The starting design was an 81-residue minibinder directed at an ATP diphosphatase from Bacteroidota, of which the sequence below may be a single domain.

Target: MGGVPVSLPALVKAMRIQEKARGAGFDWENKAQVWEKVEEELEEFKSEYQLKEEQAINQEKATAEFGDLLFSLINFARFIDINPEEALEKTNLKFIKRFKYLEQEAGKTGKSLAQMTLAEMDVYWEQAKKEF

Starting design: SNLYYDPVAVFYFKKGGYEFYHYVYRVTDDDGNFLYLIETLIVDEDDNGLELETPLELNKEYTEDELKDQAKYVIDKYLAQ

The binder presented a four-stranded sheet to the target. On strand 1, Asp6 formed a salt bridge with target Lys100, Pro7 and Val10 met target Leu93, and Tyr12 rested against target Asn83 and Glu86. On strand 2, Tyr21 and Tyr23 hydrogen-bonded to target Asn83 and Glu85, respectively. Strand 3 and the following loop faced target Leu8, Pro9, Arg16 and Lys20, while strand 4 paired with the backbone of target Val4 and Val6.

All structures and changes in binding described here were computed, and none was measured. Each trial mutated the best design so far, called the incumbent, and was compared with it.

## Trial 1

A9G with E51L was predicted to leave binding about the same. Binder position 9 only grazed target Leu93 as either residue. Leu51 kept the glutamate's backbone hydrogen bond to target Val4 and its contact with Val6, as expected of strand pairing, which uses main-chain atoms. Neither mutation was retained.

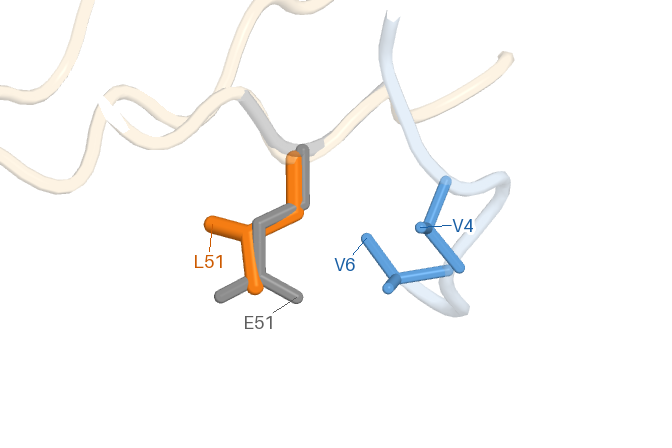
E51L beside target Val4 and Val6, with the old side chain in gray, the new one in orange and target residues in blue. Here and below, any dashes link polar atoms that lie close in one sampled model; the text goes by what most predictions agree on, which may be fewer bonds.

## Trial 2

Y12A, E19A and K77P together were predicted to diminish binding greatly, and were discarded. The variant could not be placed reliably on the target. The alanines removed the ring that had covered target Asn83 and Glu86 and the carboxylate paired with target Arg16. Binder Lys77 had no consistent target contact, but proline may have disturbed its helix.

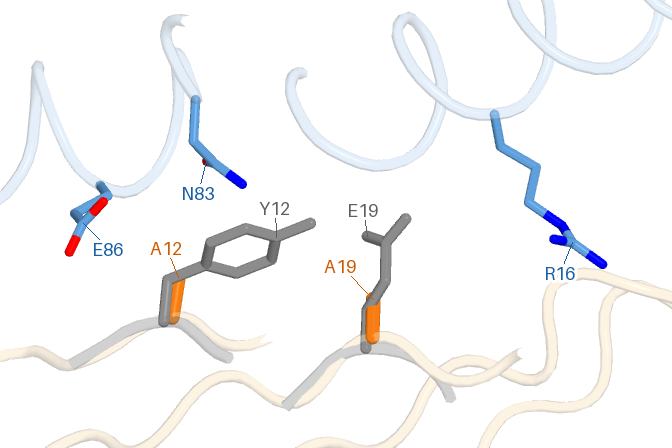
Y12A and E19A with target Arg16, Asn83 and Glu86.

## Trial 3

The Y12K and E45R variant was predicted to bind far more weakly, and gave no dependable model of the complex. A flexible lysine may have been a poor substitute for the flat ring against target Asn83 and Glu86. Arginine also brought positive charge to a position hydrogen-bonded through the backbone to target Arg16. The incumbent stood.

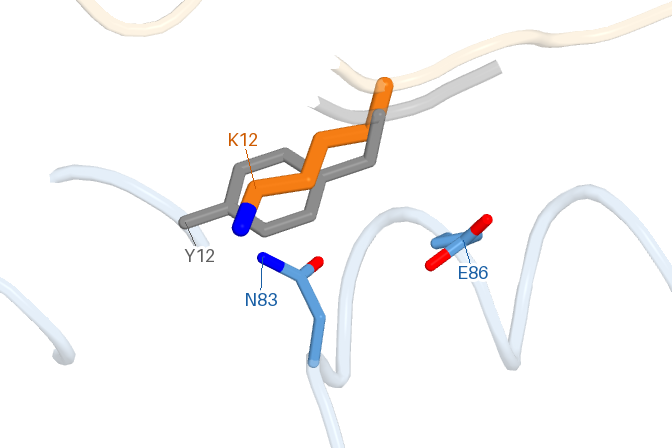
Y12K with target Asn83 and Glu86.

## Trial 4

With D47H and Y78R, the design was predicted to bind far worse, and its placement became uncertain. Asp47, in a binder loop, had formed salt bridges with target Arg16 and Lys20 that histidine could not reproduce. Binder Tyr78 had no regular target contact, so any effect of that helix mutation was probably indirect. Both were dropped.

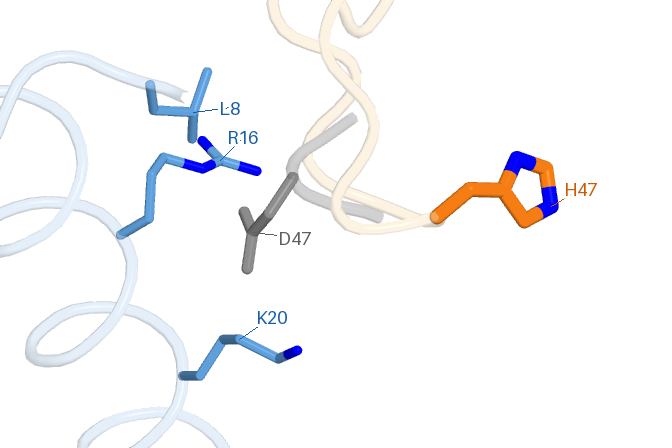
D47H, overlaid on the earlier design's pose, with target Leu8, Arg16 and Lys20.

## Trial 5

E19I and Y21F were predicted to diminish binding and were not kept. Binder Ile19 only brushed target Arg16, where glutamate had made a salt bridge, and binder Asp44 lost its backbone hydrogen bond to that arginine. Phe21 still lay against target Val12, Asn83 and Glu85 but lacked the hydroxyl to bond with Asn83. Any of these polar losses could have contributed.

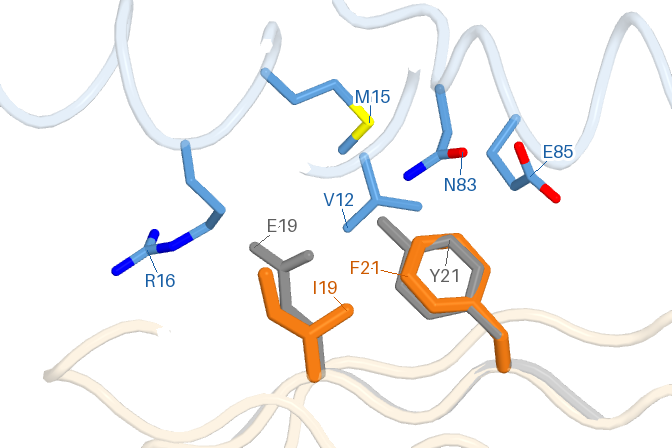
Y21F and E19I with target Val12, Met15, Arg16, Asn83 and Glu85.

## Trial 6

Combining Y12E with L50D gave a variant predicted to bind far more weakly, with no trustworthy bound structure. Glu12 put an acid where the tyrosine had met target Glu86, inviting repulsion. Asp50 replaced a leucine whose nonpolar surface had suited target Gly3, Val4 and Pro5. The starting design remained the incumbent.

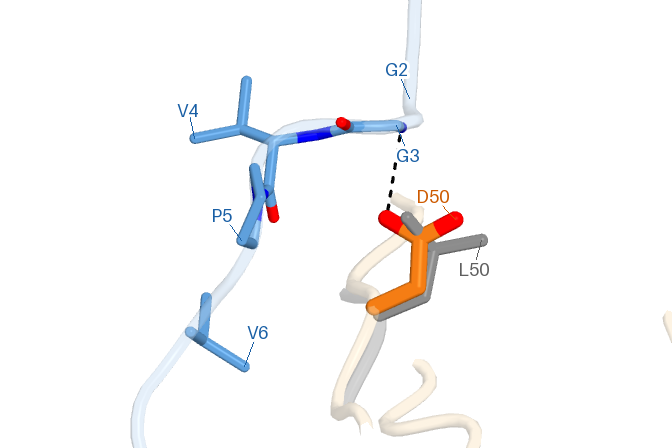
L50D alongside target Gly2 through Val6.

## Trial 7

D6E, D47Y and E51M were predicted to boost binding, and this variant became the incumbent. Binder Glu6 kept the salt bridge to target Lys100, and Met51 preserved the strand pairing. Tyr47 exchanged the aspartate's salt bridges for packing against target Arg16, Ile17 and Lys20, whose aliphatic portions can support a ring.

Binder Asp46 took over the pairing with target Lys20, and Val43 reached target Val12, although binder Glu19 lost its bridge to target Arg16. The gain could not be assigned to any single mutation.

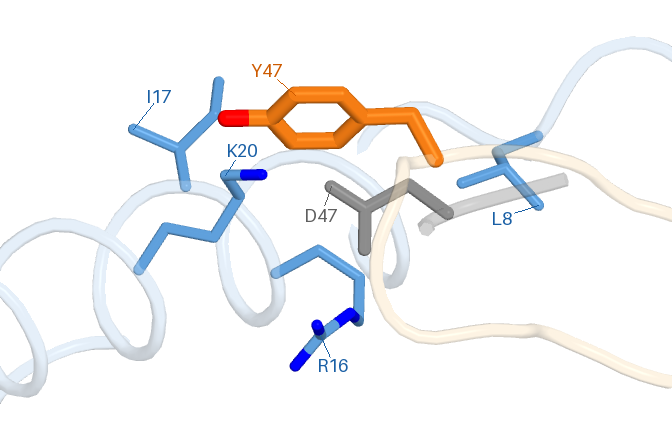
D47Y with target Leu8, Arg16, Ile17 and Lys20.

## Trial 8

The variant carrying Y12D and L41V was predicted to bind far worse and was set aside. No reliable complex emerged. Aspartate removed the binder ring beside target Asn83 and Glu86 and added a potentially repulsive charge, while valine shortened the strand 3 side chain that had reached target Pro9.

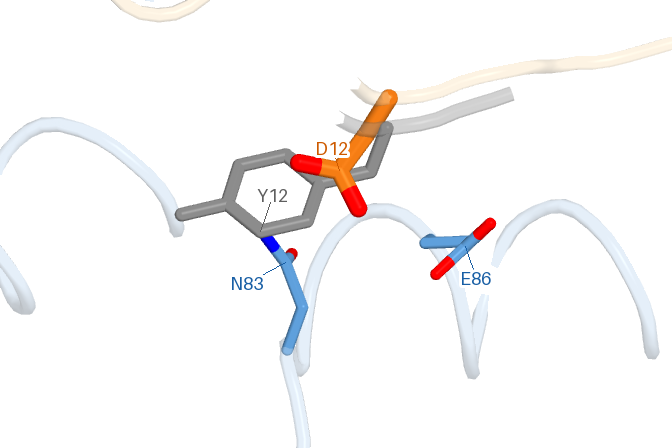
Y12D with target Asn83 and Glu86.

## Trial 9

Y21W, G49A and L52A were predicted to diminish binding sharply, and were rejected. Binder Trp21 retained the tyrosine's contacts and added target Met15, Ala49 stayed paired with target Val6, and Ala52 largely withdrew from target Gly2 and Gly3. Binder Val43 lost target Arg16, while binder Glu19 regained it but approached the like-charged target Glu19. These mixed changes did not readily explain so large a decline.

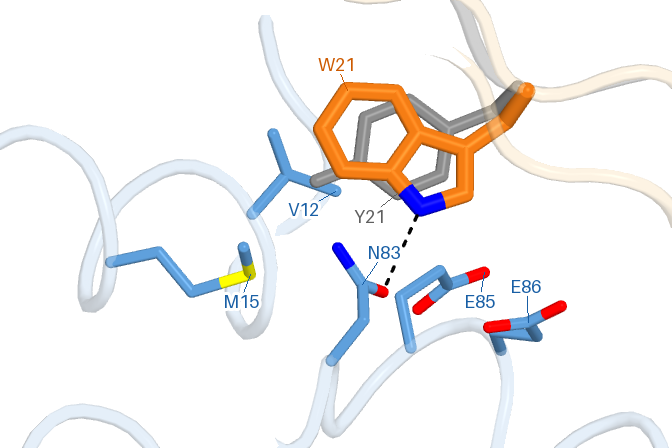
Y21W with target Val12, Met15, Asn83, Glu85 and Glu86.

## Trial 10

With V8M, Y21M and E45Y, the design was predicted to bind more weakly. Binder Met21 touched target Glu85 and Glu86 but gave up Val12 and Asn83, including the hydrogen bond, a plausible cost. Tyr45 added a backbone hydrogen bond to target Lys20, which lost its salt bridge with binder Asp46. Binder position 8 stayed peripheral, and the incumbent was unchanged.

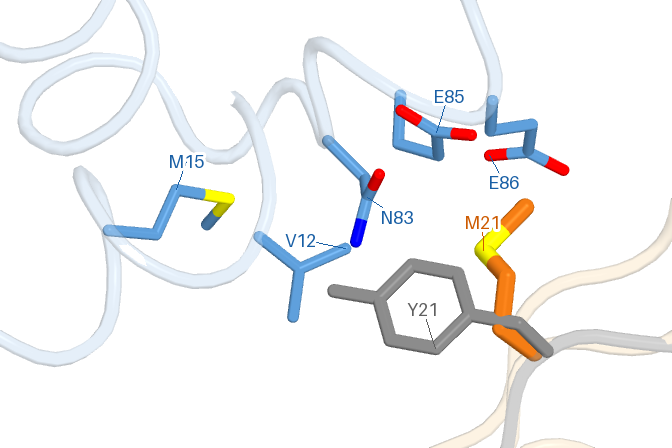
Y21M with target Val12, Met15, Asn83, Glu85 and Glu86.

## Trial 11

E6K with Y23R was predicted to diminish binding severely, leaving the bound arrangement unresolved. Lys6 reversed the charge that had complemented target Lys100. Arg23 might have been expected to suit target Glu85 and Glu89, but it removed a tyrosine that bonded to the first and lay against the second. Neither mutation was carried forward.

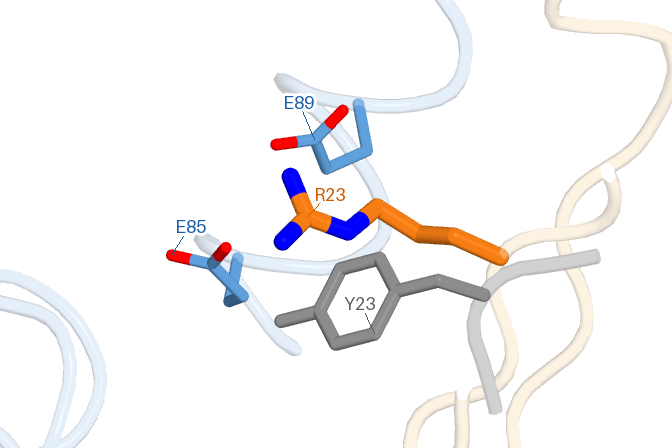
Y23R with target Glu85 and Glu89.

## Trial 12

The Y47D and L52E variant was predicted to bind about as well as the incumbent, which was kept. Binder Asp47 lost the ring's contacts with target Ile17 and Lys20, but both it and binder Glu19 formed salt bridges with target Arg16. Glu52 held target Gly3 while losing Gly2. The new charge pairs may have offset the lost packing and the broken bridge from binder Asp46 to target Lys20.

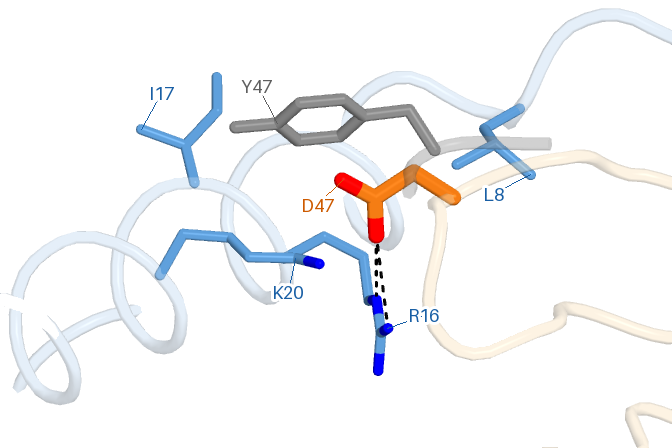
Y47D with target Leu8, Arg16, Ile17 and Lys20.

## Trial 13

V10F and T54Y yielded a design predicted to bind more tightly, and both were carried forward. Binder Val10 had touched target Glu89, Lys90 and Leu93, whereas Phe10 lay against Glu86 and Glu89, where its broad face could cover their methylene groups. Binder Glu19 recovered its bridge to target Arg16, although binder Pro7, Tyr21 and Val43 lost some packing.

Tyr54, on binder strand 4, made no persistent target contact. Phe10 was thus the likelier contributor, though it was not tested alone.

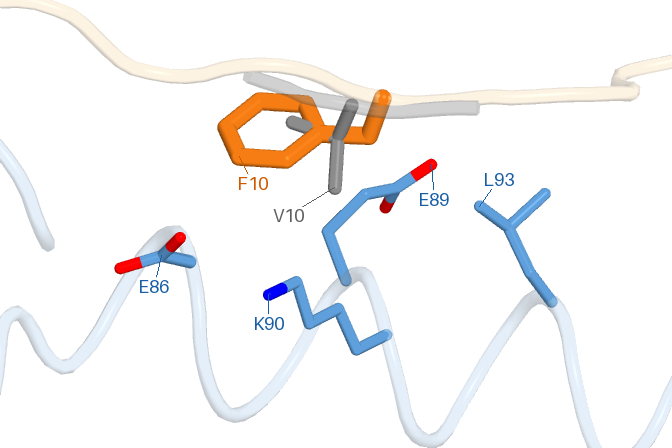
V10F with target Glu86, Glu89, Lys90 and Leu93.

## Trial 14

After D44E and E64D, the design was predicted to bind better and became the incumbent. Glu44, on binder strand 3, only skimmed target Arg16, where aspartate had made a backbone hydrogen bond. Position 64, in the binder helix, had no stable target contact as either residue. Other contacts were lost and none gained, so the interface did not explain the improvement.

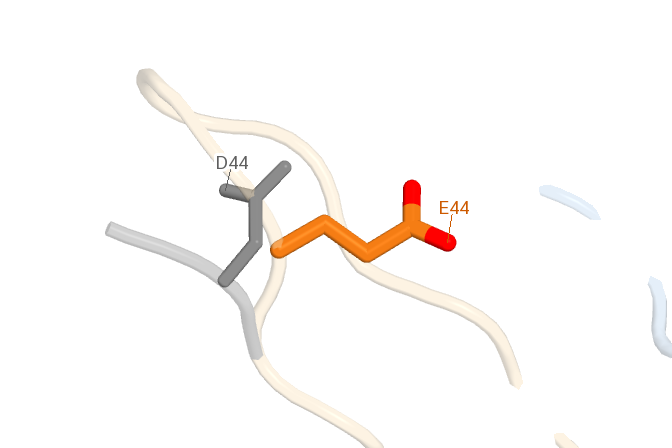
D44E, with no target residue near enough to be drawn.

## Trial 15

The reversions E6D and F10V were predicted to diminish binding and were not adopted. Binder Asp6 kept the salt bridge to target Lys100 but lost the longer glutamate's packing against it. Val10 returned to target Lys90 and Leu93 at the expense of Glu86, and binder Pro7 shifted from target Ile96 to Leu93. This suggested a benefit from the larger residue at one or both positions.

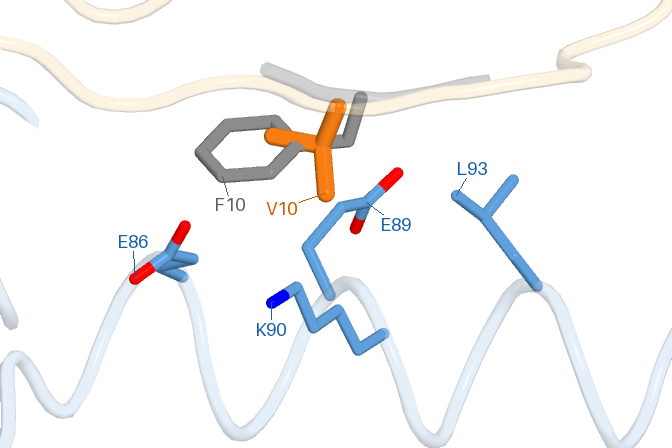
F10V with target Glu86, Glu89, Lys90 and Leu93.

## Trial 16

F10A with L41I produced a variant predicted to bind worse, so the incumbent stood. Binder Ala10 reached target Glu89 but no longer Glu86, while Ile41 preserved the contact with target Pro9. Packing against target Ile96 and Pro5 also lapsed. Loss of the ring was the simplest explanation, although an effect of isoleucine could not be excluded.

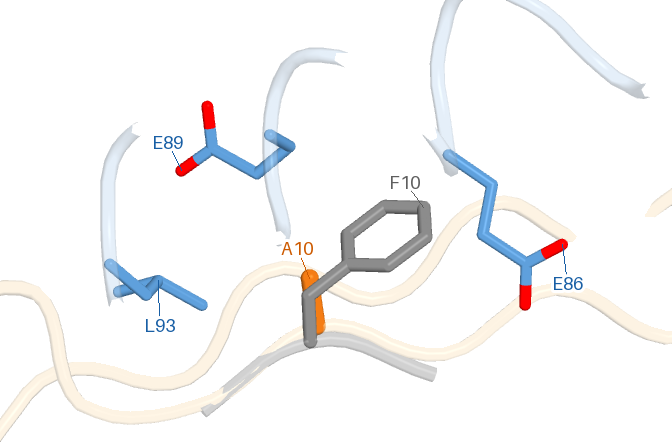
F10A with target Glu86, Glu89 and Leu93.

## Trial 17

The design with Y47D, L50Y and M51E was predicted to bind more weakly and was discarded. Binder Asp47 bridged to target Arg16 and Lys20 but left Ile17, and binder Asp46 lost its bonds to those basic residues. Tyr50 added target Met1, and Glu51 maintained the strand pairing. Because Y47D had been tolerated alongside L52E, it could not simply be blamed here.

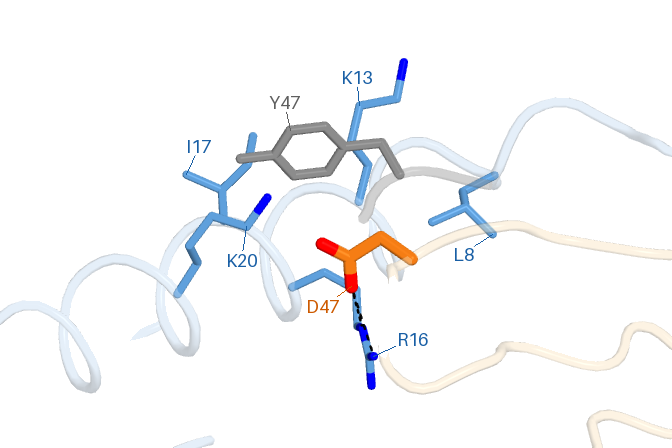
Y47D with target Leu8, Lys13, Arg16, Ile17 and Lys20.

## Trial 18

Y12N and Y21F together were predicted to diminish binding. Binder Asn12 replaced ring packing against target Asn83 with a hydrogen bond, and binder Glu19 also bonded there. Phe21 kept target Val12 and Glu85 but lost its own bond to Asn83. The new polar contacts apparently did not make up for the tyrosines, and the incumbent was retained.

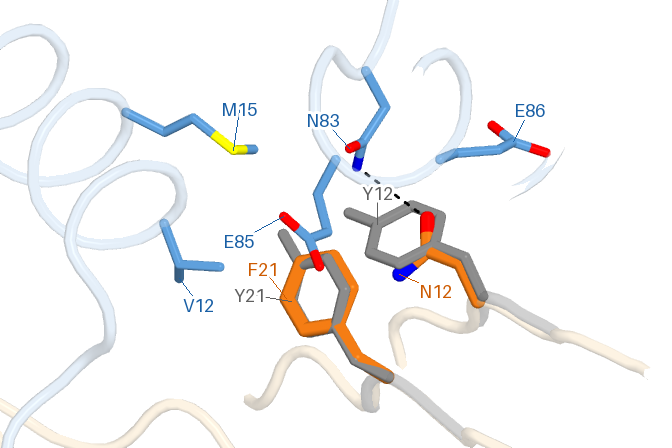
Y21F and Y12N with target Val12, Met15, Asn83, Glu85 and Glu86.

## Trial 19

With G49I, L50I and D64V, the design was predicted to bind far worse and was rejected. Binder Ile49 touched target Val6, Ser7 and Leu8 but lost the glycine's backbone hydrogen bond to Val6. Ile50 kept target Gly3 while releasing Val4 and Pro5, and binder Val64 had no lasting target contact. Binder Tyr12 and Asp46 also lost interactions, suggesting that branched side chains on strand 4 had unsettled the wider interface.

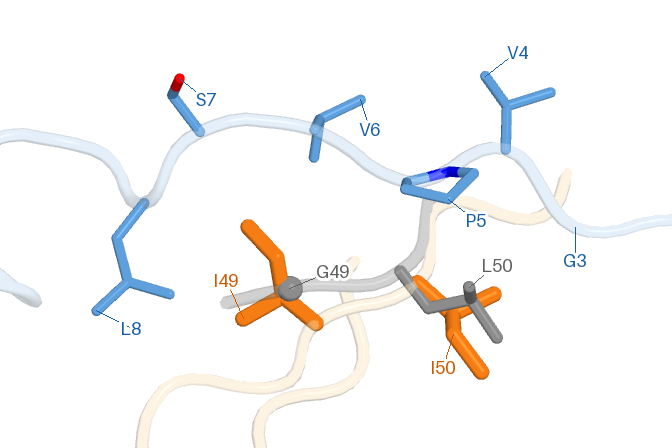
G49I and L50I alongside target Gly3 through Leu8.

## The final design

The best design came from trial 14. It carried D6E, V10F, D44E, D47Y, E51M, T54Y and E64D, had a confidently modelled interface, and was predicted to bind far better than the starting design.

Final design: SNLYYEPVAFFYFKKGGYEFYHYVYRVTDDDGNFLYLIETLIVEEDYNGLMLEYPLELNKEYTDDELKDQAKYVIDKYLAQ

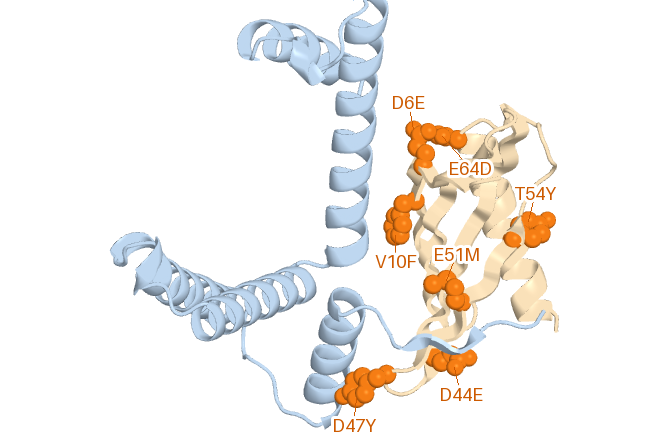
The final complex, with the target in pale blue, the binder in pale orange and side chains that differ from the start as orange spheres.

## What the predictions favored

Because mutations were always combined, preferences at individual positions remained inferences. The predictions favored an aromatic binder face against target Asn83, Glu85, Glu86 and Glu89, built from Phe10, Tyr12 and the hydrogen-bonding Tyr21 and Tyr23. Around it, the binder's Glu6 complemented target Lys100, and its nonpolar Leu41 and Val43 met target Pro9 and Leu8. Binder Asp46 and Tyr47 supplied charge and packing near target Arg16 and Lys20, although aspartate at 47 was tolerated in one combination.

On strand 4, the predictions favored intact backbone pairing with target Val4 and Val6, with glycine at binder position 49, leucine at 50 and more latitude at 51. They argued against replacing binder Tyr12, Tyr21 or Tyr23, shrinking Phe10, reversing the charge at position 6, or placing a bulky residue at 49 or an acid at 50.